# Mutating a minibinder against a BadM/Rrf2 family regulator

The starting design is an 83-residue helical minibinder that lies across its target, a BadM/Rrf2 family transcriptional regulator from Eubacteriales.

Target sequence: MNITQESDYAIRAILIMVKNPDREILDANTISELGNIPIRFLLKLLRKLTQGGVIKSYRGVNGGYSLNKAPKDINLKIVIEVIEGPICINRCLYDKETCSAGKGDNCAIHMALYEVQSKLIKELEAINFEGLKNGAW

Starting binder sequence: MRELADDMFYILMNEFNDDSDEFDDMMEFLYEVKMTGKGPKEYFSDEENFRSLIEFIKNMPKYAPEIEELESLYQEFIELVNQ

Here is the predicted structure of the unmutated complex.
């Protein structure tokens, strides 16, 4: 699993929306300026977040984007998976059927990495944007 | 022209998922047009890229109405640009 610049920018974009409650709908230029996110990159992220159900888009001159979930219902796992796809720390965990060659060291390693991945996912789920809005950024 | 770009942008934002540079160019172009009423001249001179993206979308194994609406809006847009 790689937490890319895309995921970093997407988390930043959501945090901007959470921290500006007086402006329920923010346009892409505003999010770009507030977050120092290149507009071209941001439009791609907003599309993924919109289609992933995390945010909602609006038409027109007063349009833009709003959260589609309460901040407490948006966590880092959700945002990262919308941007990157399913969290997988090892190809073997992703494609188990092609890598299950035997019951030797590969089986033991596979189970250990699965446990590490499960703990990582739980930690990401525990970090939601209600908690993040109260932190320094 | 703004309303047309806004309609196209909304359809692409909600219904299409593509990672190509051509798609990103079109999204940025449409966003600029919807916000300002004008697009960069460079993108207009690169009509082949936009037409290529429409053809790419046509070949996706999926539903026709969004594609038909997008094609209609694109043709209107091109007619306006050529005035």
């Amino acid at each position: 699993m790689n937490i890319t610049q895309e995921s970093d920018y997407a988390i930043r974009a959501i945090l901007i929306m959470v921290k500006n409650p007086d402006r329920e709908i923010l346009d892409a230029n505003t999010i770009s300026e507030l977050g120092n996110i290149p507009i071209r990159f941001l439009l791609k992220l907003l599309r993924k977040l919109t289609q992933g159900g995390v945010i909602k888009s609006y038409r027109g001159v007063n349009g833009g984007y709003s959260l589609n979930k309460a901040p407490k219902d948006i966590n880092l796992k959700i945002v990262i998976e919308v941007i990157e796809g399913p969290i997988c720390i090892n190809r073997c965990l992703y494609d188990k059927e092609t890598c299950s060659a035997g019951k030797g060291d590969n089986c033991a390693i596979h189970m250990a990495l699965y446990e590490v991945q499960s703990k990582l996912i739980k930690e990401l789920e525990a970090i939601n944007f209600e908690g993040l809005k109260n932190g320094a950024w | 022209m703004r309303e047309l770009a806004d309609d196209m942008f909304y359809i692409l934002m909600n219904e299409f998922n593509d990672d190509s540079d051509e798609f990103d160019d079109m999204m940025e172009f449409l966003y600029e047009v919807k916000m300002t009423g004008k697009g960069p001249k460079e993108y207009f001179s690169d009509e082949e890229n936009f037409r290529s993206l429409i053809e790419f979308i046509k070949n996706m194994p999926k539903y026709a109405p969004e594609i038909e609406e997008l094609e209609s809006l694109y043709q209107e847009f091109i007619e306006l640009v050529n005035q």

The binder's first helix meets the target's strand and loop from Ser57 to Gly60. An acidic loop and the second helix face a target helix bearing Arg40, Leu43, Lys44, Arg47 and Lys48. All structures and binding outcomes here are computed, and none has been measured.

Each mutant is made from, and compared with, the best design so far, called the incumbent. Mutations are always in the binder, and target residues are labelled as such.

## Glu15Val + Tyr31His

Glu15 grazes target Gln51. Tyr31 rests against target Ala28, Asn29 and Leu43, hydrogen bonding to the backbone of the first two. The predicted verdict on the pair is greatly reduced binding. No reliable pose emerges, and either mutation could be responsible.

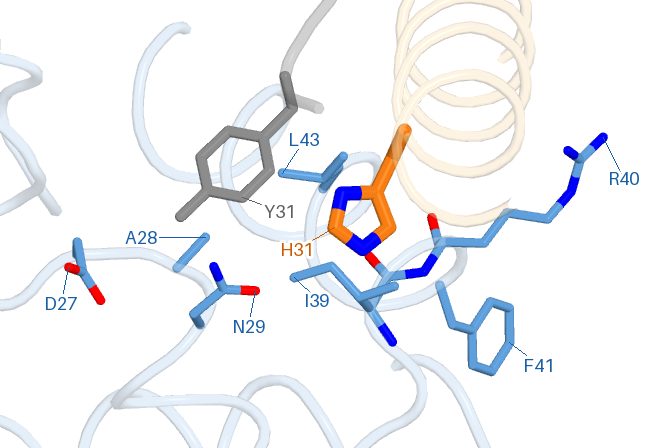
Tyr31His overlaid on the incumbent's pose near target Ala28, Asn29 and Leu43, with the old side chain gray, the new one orange and target residues blue. Here and below, any dashes link polar atoms that lie close in one sampled model; the text goes by what most predictions agree on, which may be fewer bonds.

## Asp6Ala

Asp6, in the first helix, touches target Arg59 and hydrogen bonds to the backbone of target Gly60. Alanine leaves the modelled hold much looser, with no dependable pose. In this background, the hydrogen bond may help anchor the helix.

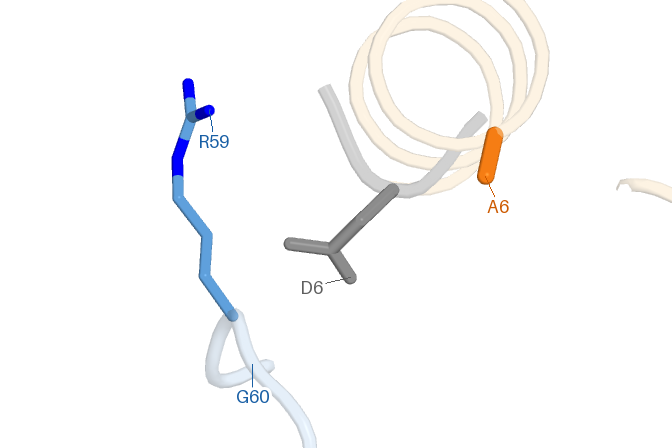
Asp6Ala overlaid on the incumbent's pose beside target Arg59 and Gly60.

## Tyr10Phe + Ser72Glu

Tyr10 lies against target Arg59, while Ser72, in the fifth helix, has no lasting target contact. Introducing both mutations leaves predicted binding intact. Phe10 contacts target Tyr58 and Arg59, and Glu72 stays clear, suggesting that the hydroxyl at position 10 is dispensable.

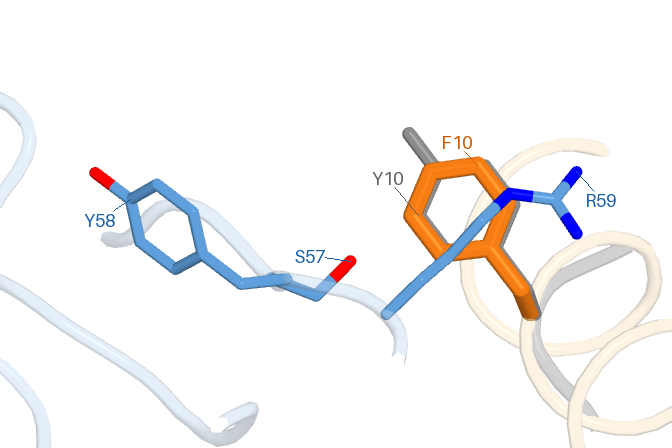
Tyr10Phe with target Ser57, Tyr58 and Arg59.

## Lys34Glu

Lys34, in the second helix, only brushes target Gly60. Glutamate sharply weakens predicted affinity, and no convincing pose remains. So faint a contact does not explain the loss.

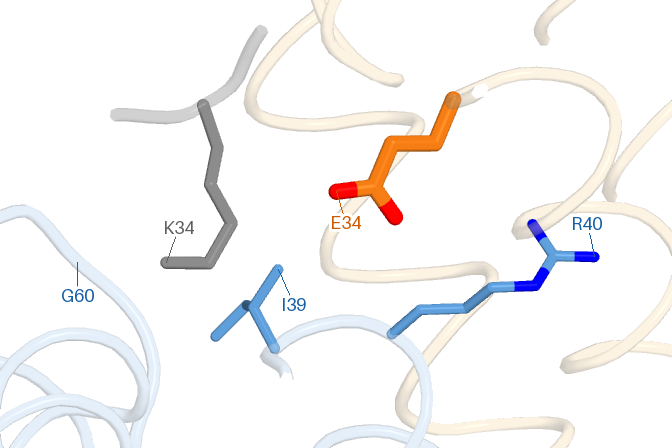
Lys34Glu overlaid on the incumbent's pose near target Ile39, Arg40 and Gly60.

## Met13Tyr + Asp19Val

Met13 nestles against target Arg47 and Tyr65, its backbone bonding to target Gln51. Asp19, in the loop, forms salt bridges with target Lys44 and Lys48. With both replaced, modelled binding drops steeply and the pose becomes uncertain. Crowding by the rigid ring, loss of the negative charge, or both could be the cause.

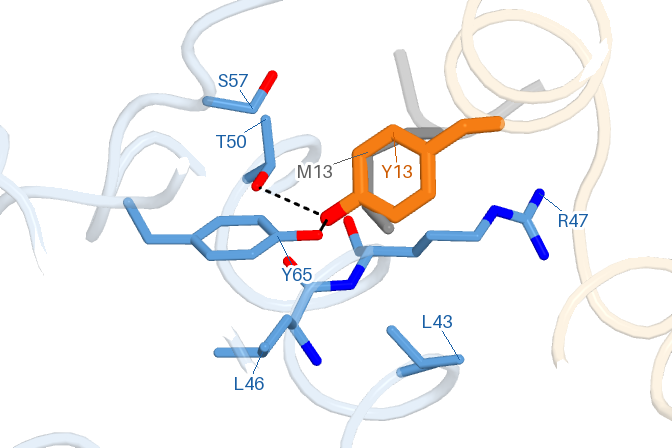
Met13Tyr among target Leu43, Arg47, Thr50 and Tyr65.

## Tyr31His

Tyr31, which meets target Ala28, Asn29 and Leu43, now changes alone. The computed verdict is essentially unchanged binding. His31 hydrogen bonds to target Asn29 and leans on target Ile39 and Leu43, so a smaller polar ring apparently serves. The earlier loss therefore points to Glu15Val, alone or in combination.

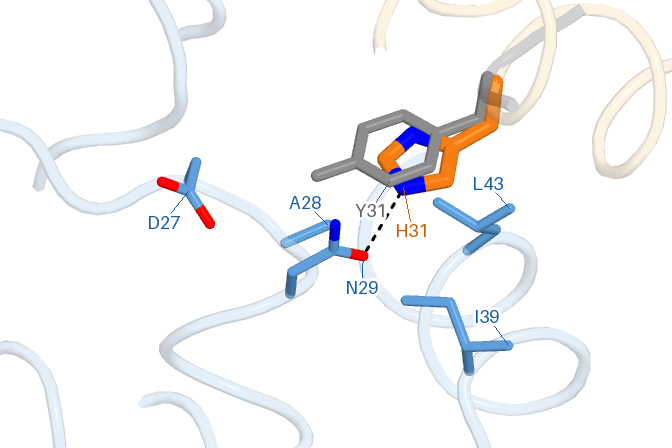
Tyr31His with target Asn29, Ile39 and Leu43.

## Glu28Gln

Glu28, in the second helix, both packs and forms a salt bridge with target Arg40. Glutamine leaves the predicted hold about as it was. The packing survives without the salt bridge, implying that this charge contributes little.

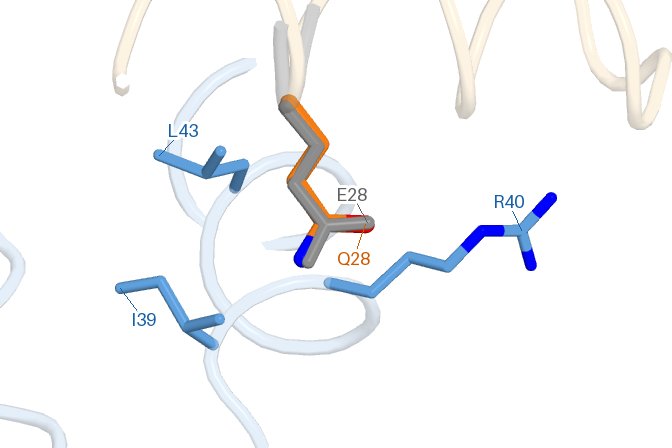
Glu28Gln beside target Ile39, Arg40 and Leu43.

## Phe16Ile

Phe16, in the loop, hydrogen bonds through its backbone to target Gln51. Introducing isoleucine leaves expected binding much the same. Its backbone bonds to target Arg47 as well as Gln51, and binder Asp19 settles against target Lys44. The swap is probably tolerated because this position works through its main chain.

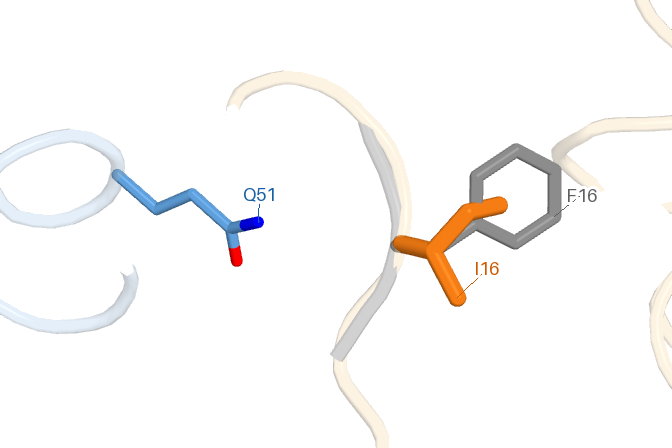
Phe16Ile beside target Gln51.

## Asp6Pro + Asn17Leu

Asp6 meets target Arg59 and Gly60, and Asn17, in the loop, hydrogen bonds to target Arg47. The pair greatly weakens predicted affinity, leaving no credible pose. Both side-chain hydrogen bonds become impossible and proline may distort the helix, but these effects cannot be separated.

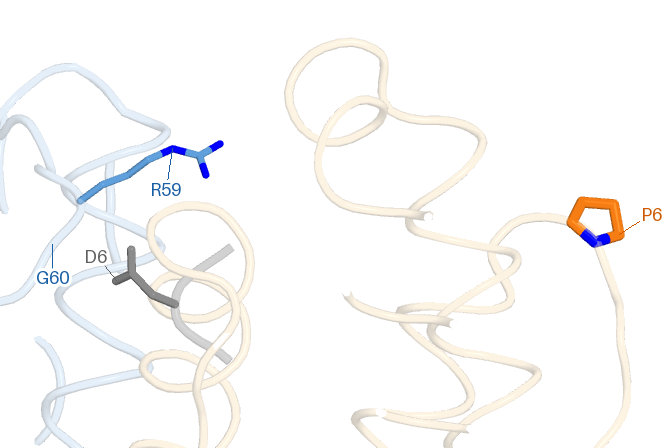
Asp6Pro overlaid on the incumbent's pose beside target Arg59 and Gly60.

## Tyr10Arg + Lys34Gln

Tyr10 presses on target Arg59, and Lys34 skims target Gly60. Binding of this mutant falls heavily in the model, with no settled pose. Arg10 might repel target Arg59, although losing Lys34 could also account for the result.

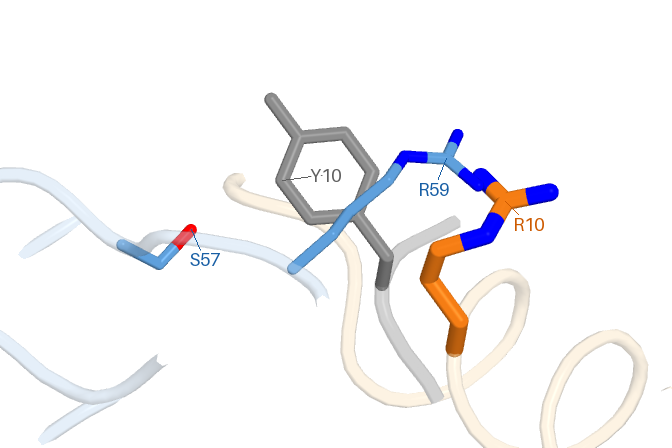
Tyr10Arg overlaid on the incumbent's pose near target Ser57 and Arg59.

## Asp6Asn + Tyr31Asn

Asp6 bonds to target Gly60, while Tyr31 covers target Ala28, Asn29 and Leu43. The verdict is a large predicted reduction in binding, without a trustworthy pose. Asn31 lacks the ring that tyrosine and histidine share, but the change at position 6 may matter too.

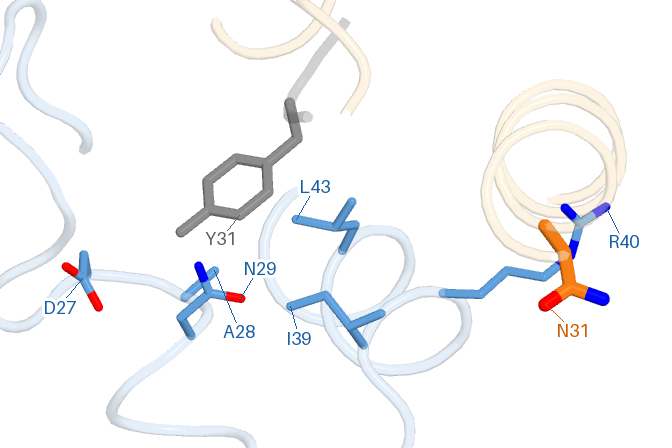
Tyr31Asn overlaid on the incumbent's pose near target Ala28, Asn29, Ile39 and Leu43.

## Leu12Asp

Leu12, in the first helix, makes only glancing contact with target Arg47 and Gln51. Aspartate leaves the computed hold far looser and the pose unresolved. The contacts offer little explanation, though a short, charged side chain could disturb the binder's own packing.

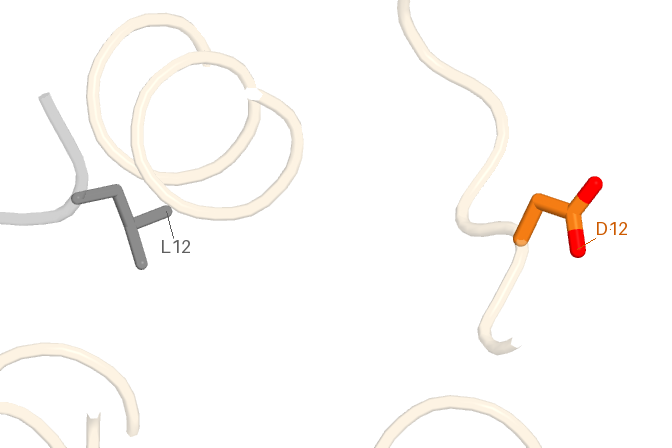
Leu12Asp overlaid on the incumbent's pose, with no target residue near enough to draw.

## Tyr31Arg

Tyr31 supplies packing and hydrogen bonds around target Ala28, Asn29 and Leu43. Introducing arginine lowers predicted binding drastically, and no reliable pose is found. A flexible, charged chain probably suits this partly hydrophobic patch less well than a flat ring.

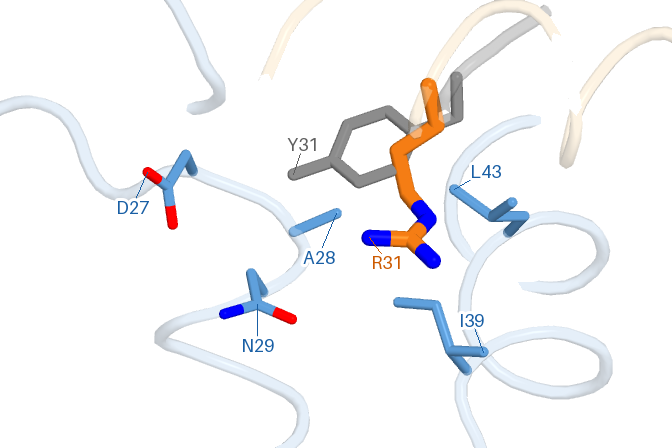
Tyr31Arg near target Ala28, Asn29, Ile39 and Leu43.

## Asp19Glu

Asp19 pairs with target Lys44 and Lys48. Glutamate leaves modelled affinity roughly as is. Both salt bridges persist, presumably because the flexible lysines accommodate a longer acid.

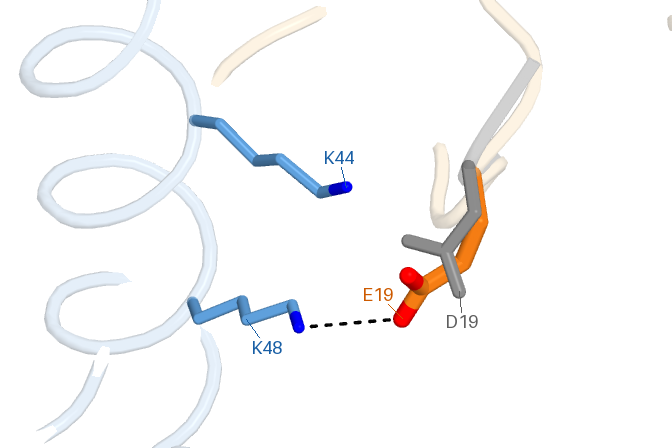
Asp19Glu with target Lys44 and Lys48.

## Glu28Leu + Ile54Glu

Glu28 engages target Arg40, whereas Ile54, in the fourth helix, makes no stable target contact. Predicted binding rises greatly, and this mutant becomes the incumbent, carrying both mutations forward.

Leu28 packs against target Arg40 and Leu43, while Glu54 stays off the interface. Binder Phe16 gains a backbone hydrogen bond to target Arg47, and binder Asp19 and Asp24 make new contacts with target Lys44. Two hydrogen bonds disappear, from binder Asn17 to target Arg47 and from binder Tyr31 to target Ala28. Hydrophobic packing at position 28 is a plausible source of the gain, consistent with glutamine's lack of effect, but an indirect contribution from Glu54 cannot be excluded.

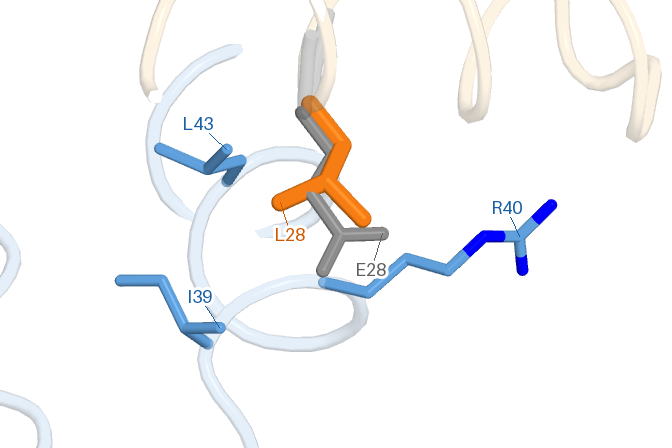
Glu28Leu with target Ile39, Arg40 and Leu43.

## Asp6Ala in the Glu28Leu + Ile54Glu background

In the new incumbent, Asp6 still hydrogen bonds to the backbone of target Gly60. The predicted verdict on alanine is clearly improved binding, and the mutation is kept.

Ala6 sits against target Gly60 and Val61. Binder Asp7 gains packing with target Arg59, binder Lys34 reaches target Val61, and binder Glu69 forms a salt bridge with target Arg59. A hydrogen bond from binder Tyr31 to target Asn29 is lost. A small methyl group may let the target loop approach more closely once the rest of the interface is secure. The same mutation was very damaging in the starting design, so its predicted effect depends on context.

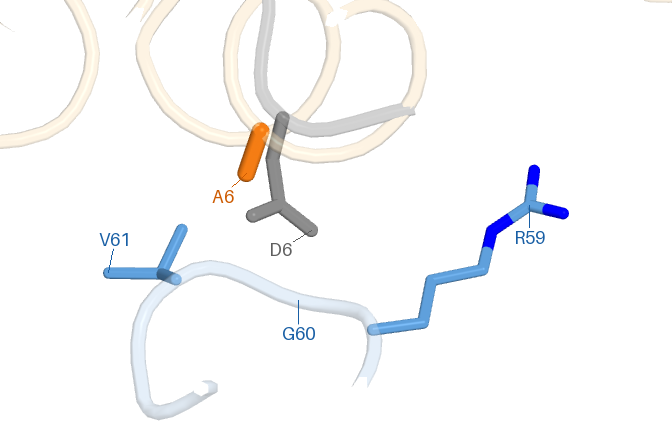
Asp6Ala with target Arg59, Gly60 and Val61.

## The resulting design

The best design overall carries Asp6Ala + Glu28Leu + Ile54Glu. Its interface is modelled with confidence, and its predicted binding far exceeds that of the starting design.

Final binder sequence: MRELAADMFYILMNEFNDDSDEFDDMMLFLYEVKMTGKGPKEYFSDEENFRSLEEFIKNMPKYAPEIEELESLYQEFIELVNQ

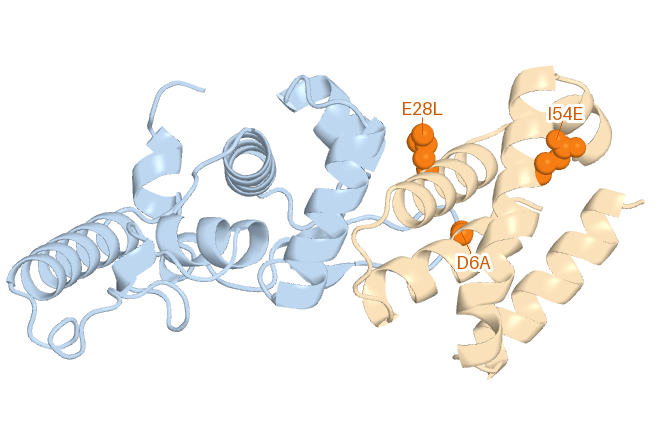
The final complex, with the target pale blue, the binder pale orange and the side chains that differ from the start as orange spheres.

## What this target wants from a binder

The predictions favor hydrophobic packing around target Leu43, supplied by binder Phe9, Leu28 and a ring at position 31, where tyrosine or histidine serves. Binder Met13 lies against target Arg47 and Tyr65, with backbone hydrogen bonds from the neighboring loop alongside it.

Along the target loop from Tyr58 to Val61, they favor an aromatic side chain at binder position 10 and alanine at position 6, the latter only with Glu28Leu + Ile54Glu present. Acids at binder positions 7, 19, 24, 25 and 69 complement the target's arginines and lysines, and either aspartate or glutamate suits position 19.

Negative charge is not welcome everywhere: Leu12Asp and Lys34Glu are each strongly disfavored, although the original residues make little target contact. Arginine at binder position 31 is also best avoided. Glu15Val, Met13Tyr, Asp19Val, Asp6Pro, Asp6Asn, Asn17Leu, Tyr10Arg, Lys34Gln and Tyr31Asn warrant caution, but they appear only in pairs, so their individual effects remain uncertain.